# Computed variants of an antibody Fv on a Kazal-like domain

The binder covers a face of the target built mostly from loop: a stretch rich in proline, leucine and tyrosine, bordered by a short strand, one side of a helix and an arginine near the end of the chain. The target is a Kazal-like domain-containing protein from Clupeocephala, and the binder is an antibody Fv. The structures and binding changes below are a computational model's predictions, not observations, and whether any design really binds is unknown.

Target sequence: MRAALVLLCLAVLYSADAEDKSRLYRRPACGDMTVTQACPLNYSPVCGNDGTTYPNECALCVHRLETNADILIVKEGRC

Starting design: VH: QVQLVQSGAEVRKPGASVTVSCKTSGYNFDPLYLVWVRQAPGQGLEWMGVIYPDTGHSYFAQKFKGRVTLTRDTSTSTVFMELSSLRSDDTAIYYCARLVQIYERGKIRMLIDFWGQGTLVTVSS VL: DIVMTQSPLSLPVTPGEAASISCRSSQSAPPSNLPTHDDWYLQKPGQSPQLLIYLGSKRATGVPHRFSGSGSGTEFTLKISRVEAEDVGVYYCMQAFFLITFGQGTKVEIK

Computed backbone of the complex, before any changes:
């Protein structure tokens, strides 16, 4: 009886966490950036929801501006 | 030991294209950056572009946008620089060089630690 | 683009004298992450450039202690306490935070 209730609570908590994480796309911090602005060269990769690994968030922002695509960050690091 | 070995000298006519290769050894190719720098006779160093071998992304100095293409072949640890629509003032020694990211007291810094031997490209009628 | 401006562009020296080379960047790094720093390169006659000073003040492997770097913000200096004949060549400052730019070079030669 308690074991079944604990398992149910864990399943509910796990499902909520998984759902929150799977829906949590981060909007890149592009600010008032223009297409002509240079990016720093640091390698701090991010994974876009377009399936592309960008070398840093600034590179993703430039690509968003160049293509007019609303690319979000799925996770930090490589895809 | 780290080595960057470039392809040999090239002669081209105006309007042609040239490709210079840079073969790397003695380190892991993918996590490091390669830059291209040229030096016209009697002139200073001029950065042309950088490639991230991991992602294949490249950035270029404004002067060279549209004329320079950087590519890589990870299976041979080689980067290629192609310069198109050549002009006589593109005559220069072209260097590849290794750009590294280091951490010092939590701060990220970038520096060039090794240079290729240079490749003379001559553009003349 | 960040412009790196070196002074002087030509520096004839007598062996044993001190030498000083200045480099000024047109802007500092963005305030949110990295300060602008310079690196110094020496290109001896007929050779590829070689790293001399990095992180503004650290000597690369094998660089003699007569070389020192300093500076902050937009102003940077390379000093050679006693110039030797082997120090002739062209000295470049460089930044690699916003793309990469080199100074114009300072030619050091023996008088």
């Amino acid at each position: 009886m308690r074991a079944a209730l604990v398992l149910l609570c864990l399943a509910v908590l796990y499902s909520a966490d998984a759902e929150d994480k799977s829906r949590l796309y981060r909007r890149p911090a592009c600010g008032d950036m223009t297409v002509t602005q240079a990016c720093p060269l640091n390698y701090s990769p991010v994974c876009g929801n377009d399936g592309t690994t960008y070398p840093n968030e600034c590179a993703l922002c430039v690509h968003r501006l160049e293509t007019n695509a609303d690319i979000l960050i799925v996770k930090e690091g490589r895809c | 030991q780290v080595q960057l070995v470039q392809s040999g000298a090239e002669v081209r006519k105006p309007g042609a294209s040239v490709t210079v290769s840079c073969k790397t050894s003695g380190y892991n190719f993918d996590p490091l950056y390669l830059v291209w720098v040229r030096q016209a006779p009697g002139q200073g160093l001029e950065w042309m572009g950088v490639i991230y071998p991991d992602t294949g992304h490249s950035y270029f100095a404004q002067k060279f946008k549209g004329r320079v293409t950087l590519t890589r072949d990870t299976s041979t640890s080689t980067v290629f620089m192609e310069l198109s629509s050549l002009r006589s003032d593109d005559t220069a020694i072209y260097y590849c060089a290794r750009l590294v990211q280091i951490y010092e007291r939590g701060k990220i810094r970038m520096l060039i630690d090794f240079w290729g031997q240079g490749t003379l490209v001559t553009v003349s009628s | 683009d960040i412009v790196m401006t070196q002074s002087p562009l030509s520096l004839p020296v007598t062996p044993g004298e001190a030498a000083s080379i200045s480099c000024r960047s047109s802007q500092s790094a963005p305030p949110s992450n990295l300060p602008t720093h310079d690196d110094w390169y020496l290109q001896k006659p007929g050779q590829s450039p070689q790293l001399l000073i990095y992180l503004g003040s650290k000597r690369a492997t094998g660089v003699p202690h007569r070389f020192s770097g300093s500076g902050s913000g937009t102003e940077f200096t390379l000093k050679i306490s006693r110039v030797e004949a082997e120090d002739v060549g062209v000295y470049y400052c460089m930044q690699a935070f916003f793309l990469i730019t080199f100074g114009q070079g300072t030619k050091v030669e023996i008088k």

Residues are numbered sequentially along each chain. The prefixes H: and L: mark the binder's heavy and light chains; residues without a prefix belong to the target.

At the start, the modelled interface centres on target residues A38 to Y43. H:Y33 and H:Y52 lie against this loop and hydrogen-bond to its backbone, while H:D54 bonds to Y43 and forms a salt bridge with R78. H:M110 and the light chain's third CDR loop (CDR-L3) cover P40, L41 and A38. H:T55 and H:H57 reach the strand side, at T53 and P55. This design is the first current lead.

## 1. Variant H:Y59E

H:Y59, in CDR-H2, only grazes L41, P55 and A59. The swap replaces its aromatic ring with a shorter, negatively charged side chain. The variant underperforms the current lead in silico, so the lead stays. The model gives no reliable placement for the glutamate. A likely reason is that a charge gains little beside these largely nonpolar neighbours.

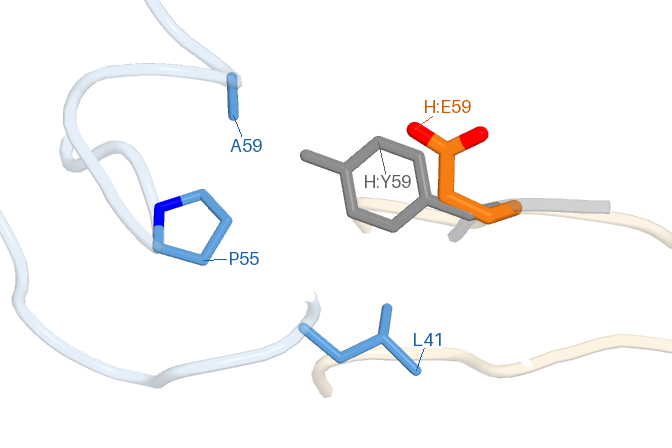
Close-up of H:Y59E with target residues L41, P55 and A59; the old side chain is gray, the new one orange and the target blue. Throughout, dashed lines are the polar contacts of just the one model drawn; the text counts only contacts that most of the models share.

## 2. Variant L:L99P

L:L99 sits in CDR-L3, with its side chain against A38. The swap puts a rigid proline there. By the model, this variant is less likely to bind than the current lead, and it is not carried forward. The new contacts cannot be read with confidence, but proline's restricted backbone may disturb the loop.

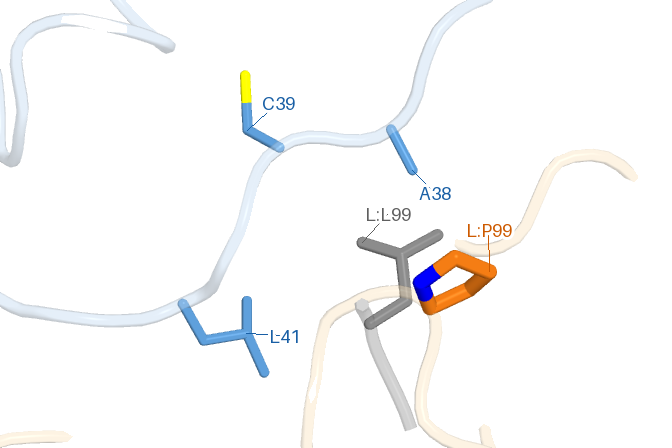
Close-up of L:L99P, laid onto the earlier design's pose, with target residues A38, C39 and L41.

## 3. Variant L:F98L with L:L99G

Two neighbouring CDR-L3 residues change together: L:F98, which rests on P40, and L:L99, which rests on A38. The pair is expected to be a stronger binder than the current lead and replaces it. L:L98 now touches A38, C39 and P40, and L:G99 forms a backbone-to-backbone hydrogen bond with C39. Elsewhere, H:Q62 reaches T36 and H:L99 reaches L41, while H:Y33 loses its bond to the L41 backbone. A smaller nonpolar residue beside a flexible one may let the loop sit closer, though the two effects cannot be separated.

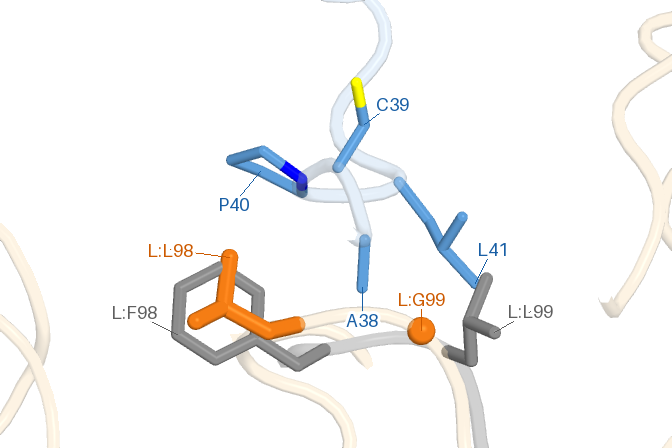
Close-up of L:F98L and L:L99G with target residues A38, C39, P40 and L41.

## 4. Variant H:Y52F

In the current lead, H:Y52 of CDR-H2 lies against Y43 and P55, and its side chain hydrogen-bonds to the backbone of L41. The swap keeps the ring but removes the hydroxyl. The result is a weaker predicted binder, and the lead is unchanged. The phenylalanine's position is uncertain, yet it cannot make the tyrosine's hydrogen bond, which probably accounts for some of the loss.

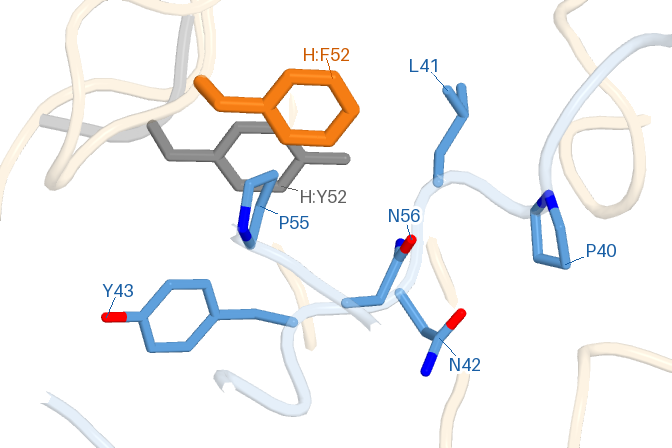
Close-up of H:Y52F with target residues P40, L41, N42, Y43, P55 and N56.

## 5. Variant H:M110F

H:M110, in CDR-H3, covers L41 and N42 with a long, flexible side chain. Phenylalanine is also nonpolar, but bulkier and stiffer. This variant underperforms in silico against the current lead, which is kept. No dependable contacts are modelled for the new ring. Its rigid shape may fit less easily than methionine's.

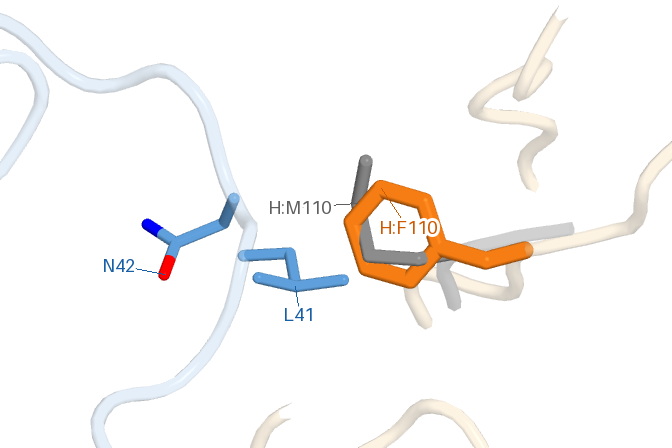
Close-up of H:M110F with target residues L41 and N42.

## 6. Variant H:D54G with L:L98F

One swap removes the side chain of H:D54, which bonds to Y43 and pairs with the positive charge of R78. The other returns L:L98, now touching A38, C39 and P40, to the phenylalanine of the starting design. Together they make the variant less likely to bind, by the model, and neither is kept. Neither new residue is placed with confidence. Glycine cannot replace aspartate's charge, but the phenylalanine may contribute to the loss as well.

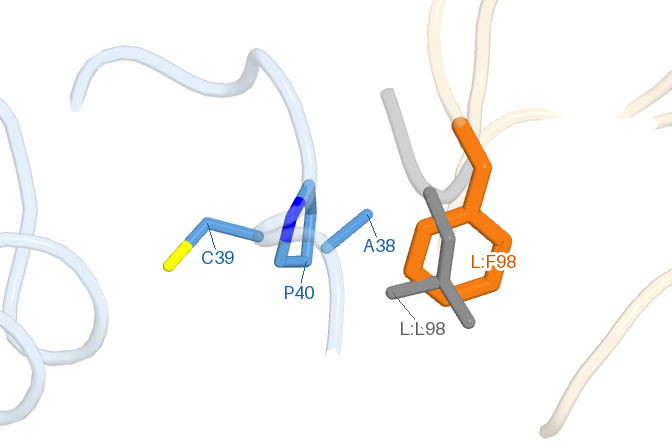
Close-up of L:L98F with target residues A38, C39 and P40.

## 7. Variant H:H57Y

H:H57, in CDR-H2, rests on P55 alone. The swap brings in a larger aromatic side chain. The variant outperforms the current lead in silico and takes its place. H:Y57 now covers Y54, P55 and A59, so the gain probably comes from the wider, more nonpolar surface that tyrosine offers here.

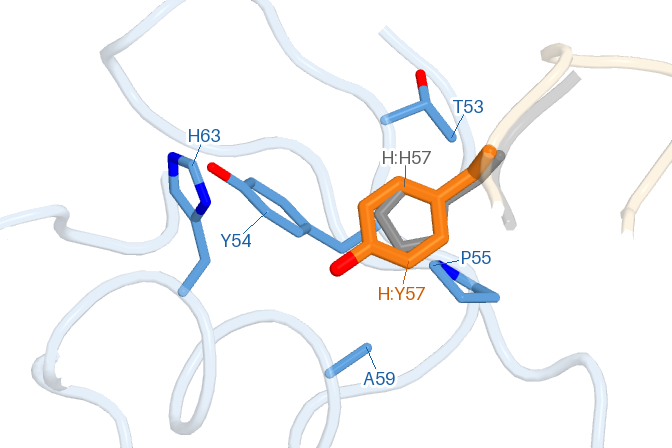
Close-up of H:H57Y with target residues T53, Y54, P55, A59 and H63.

## 8. Variant H:M110P with L:F97P

Both swaps introduce proline into CDR loops. H:M110 covers L41 and N42, whereas L:F97 has only slight contact with P40. The double variant is expected to be a far weaker binder than the current lead, which stands. The model finds no trustworthy position for either proline. Stiffening two loops at once, and losing methionine's reach, could explain the large drop, but the shares are unknown.

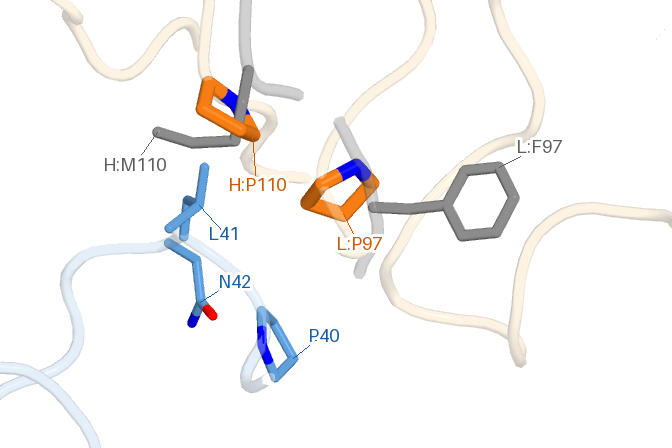
Close-up of H:M110P and L:F97P with target residues P40, L41 and N42.

## 9. Variant H:Y52I

H:Y52 still touches Y43 and P55 and hydrogen-bonds to the L41 backbone. Isoleucine is nonpolar but has neither ring nor hydroxyl. The variant is predicted to bind less well than the current lead and is set aside. H:I52 keeps the contacts with Y43 and P55, but the hydrogen bond is gone. H:D54 also loses its bond to Y43, and H:Y33 shifts its bond from the Y43 backbone to that of L41. Since the nonpolar contact survives, the missing polar group is the likelier problem.

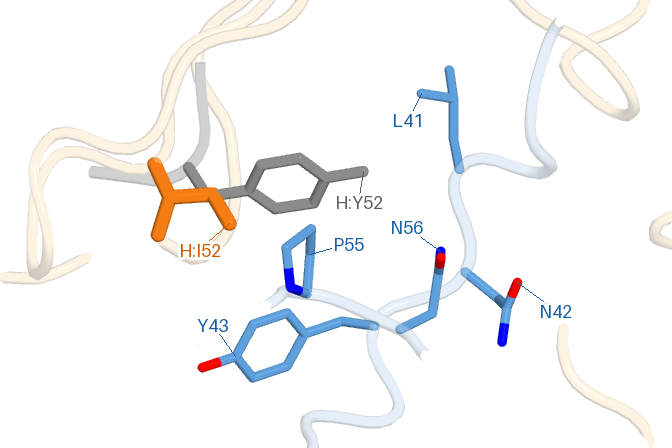
Close-up of H:Y52I with target residues L41, N42, Y43, P55 and N56.

## 10. Variant H:Y59D

In the current lead, H:Y59 is well engaged: it lies against C39 and L41, and its side chain hydrogen-bonds to the backbone of Q37 and C39. Aspartate is much smaller and charged. This variant, too, underperforms the lead in silico and is dropped. H:D59 holds no lasting contact with the target, and H:K65 loses its salt bridge with E66 and its bond to the V35 backbone. The short acid probably cannot replace tyrosine's combination of ring and hydroxyl.

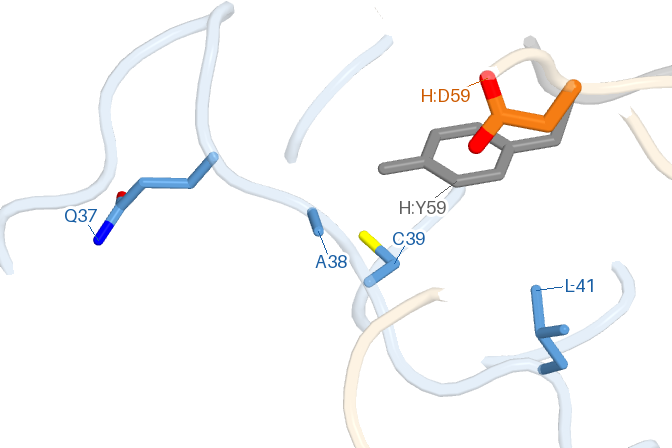
Close-up of H:Y59D with target residues Q37, A38, C39 and L41.

## 11. Variant H:T55R

H:T55, in CDR-H2, makes one modest contact, with T53. The swap installs a long, positively charged side chain. The model expects binding about equal to that of the current lead, so the lead remains. H:R55 hardly meets T53, while H:Y52 gains contact with L41 and H:P53 with Y43. Arginine seems to find no opposite charge here, and the small gains nearby may offset what is lost.

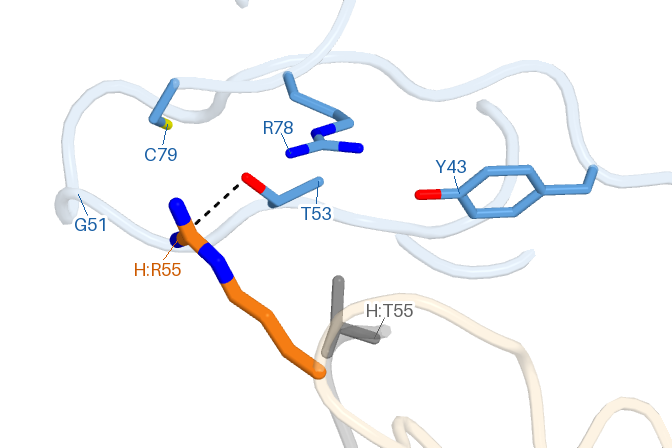
Close-up of H:T55R with target residues Y43, G51, T53, R78 and C79.

## 12. Variant H:D54E with L:F97Y

H:D54 bonds to Y43 and forms the salt bridge with R78; its swap keeps the charge and lengthens the side chain. L:F97, which has slight contact with P40, gains a hydroxyl. The pair is less likely to bind than the current lead, by the model, and is not adopted. H:E54 nevertheless keeps both interactions and adds contact with R78, and L:Y97 remains marginal. The contacts do not explain the result.

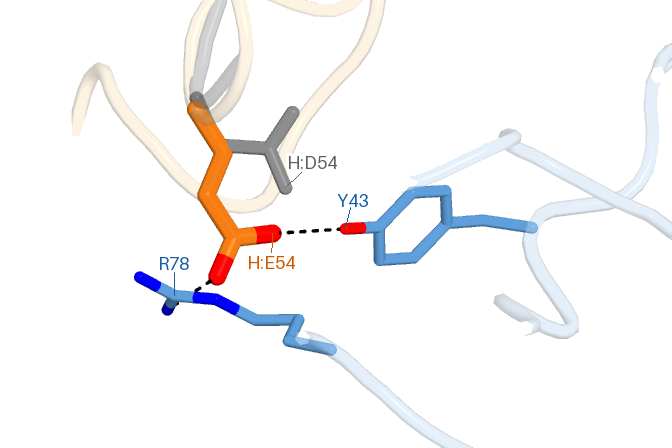
Close-up of H:D54E with target residues Y43 and R78.

## 13. Variant H:Y33R with H:Y57L

H:Y33, in CDR-H1, lies against Y43 and bonds to its backbone; H:Y57 covers Y54, P55 and A59. Both swaps remove an aromatic ring. The variant is expected to be a weaker binder, and the current lead holds. H:R33 bonds to the L41 backbone instead, while H:L57 keeps Y54 and P55 but loses A59. Less aromatic surface may be the cause, though either swap could be responsible.

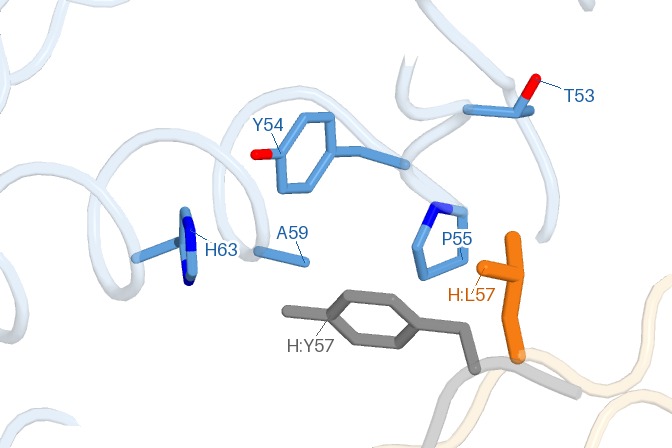
Close-up of H:Y57L with target residues T53, Y54, P55, A59 and H63.

## 14. Variant H:L99Y

H:L99, in CDR-H3, rests on L41. Tyrosine is larger and adds a hydroxyl. In silico the variant performs on a par with the current lead, which is retained. H:Y99 still covers L41, and H:V50 joins it there, while H:K65 loses its bond to the V35 backbone. Both side chains can offer L41 a nonpolar surface, which may be why little changes.

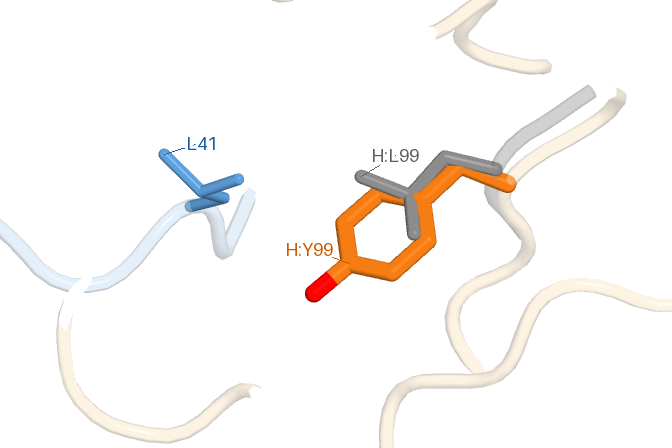
Close-up of H:L99Y with target residue L41.

## 15. Variant H:T55I

H:T55 again starts from its single contact with T53, and the swap makes it larger and fully nonpolar. The variant outperforms the current lead in silico and becomes the new one. H:I55 touches Y43, T53, P55 and R78. H:D54 gives up its salt bridge with R78 but gains a backbone hydrogen bond to it, and H:Y33 and H:K65 each lose a bond to the target's backbone. The broader nonpolar contact probably outweighs these losses.

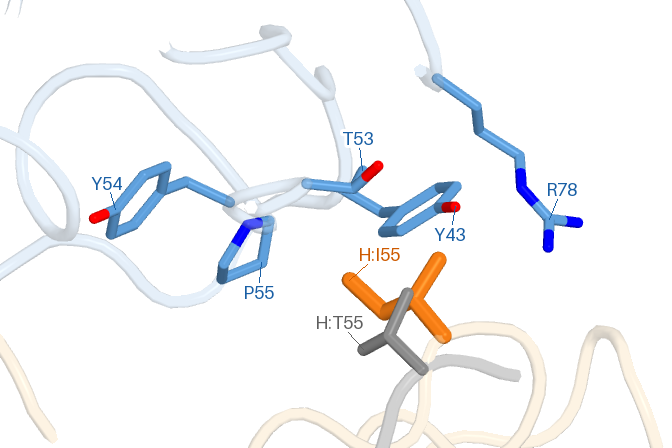
Close-up of H:T55I with target residues Y43, T53, Y54, P55 and R78.

## The resulting design

The overall best design carries H:T55I, H:H57Y, L:F98L and L:L99G. It is predicted to be a far stronger binder than the starting design, with moderate confidence in its modelled interface.

Final design: VH: QVQLVQSGAEVRKPGASVTVSCKTSGYNFDPLYLVWVRQAPGQGLEWMGVIYPDIGYSYFAQKFKGRVTLTRDTSTSTVFMELSSLRSDDTAIYYCARLVQIYERGKIRMLIDFWGQGTLVTVSS VL: DIVMTQSPLSLPVTPGEAASISCRSSQSAPPSNLPTHDDWYLQKPGQSPQLLIYLGSKRATGVPHRFSGSGSGTEFTLKISRVEAEDVGVYYCMQAFLGITFGQGTKVEIK

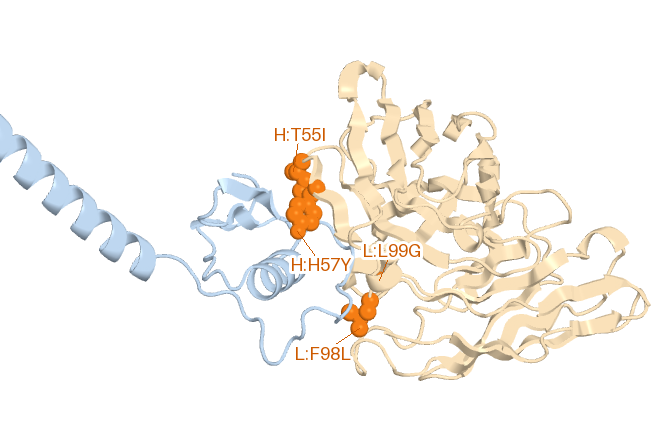
The whole final complex, with the target pale blue, the binder pale orange and the side chains that differ from the start shown as orange spheres.

## What this target wants from a binder

The predictions favor a CDR-H2 that pairs nonpolar surface with well-placed hydroxyls. At H:52 and H:59, tyrosine is best among the residues tried. Phenylalanine and isoleucine both fall short at H:52, where the hydrogen bond to the L41 backbone appears to matter, and both acids fall short at H:59. At H:55, facing Y43, T53, P55 and R78, isoleucine is favored, while arginine merely matches threonine. At H:57, tyrosine improves on histidine over Y54, P55 and A59; leucine looks poorer, but was tried only alongside H:Y33R.

Around L41 and N42, H:110 favors flexible methionine over phenylalanine, and H:99 accepts leucine or tyrosine. In CDR-L3, leucine at L:98 followed by glycine at L:99 suits A38, C39 and P40, though only as a tested pair. Proline is best avoided at L:99, and probably at H:110 and L:97, where it was tried only in combination.

Aspartate at H:54 remains the safest choice, since its bond to Y43 persists even when the salt bridge with R78 does not. Its replacements were never tested alone, so that advice, like the case for tyrosine at H:33, is tentative.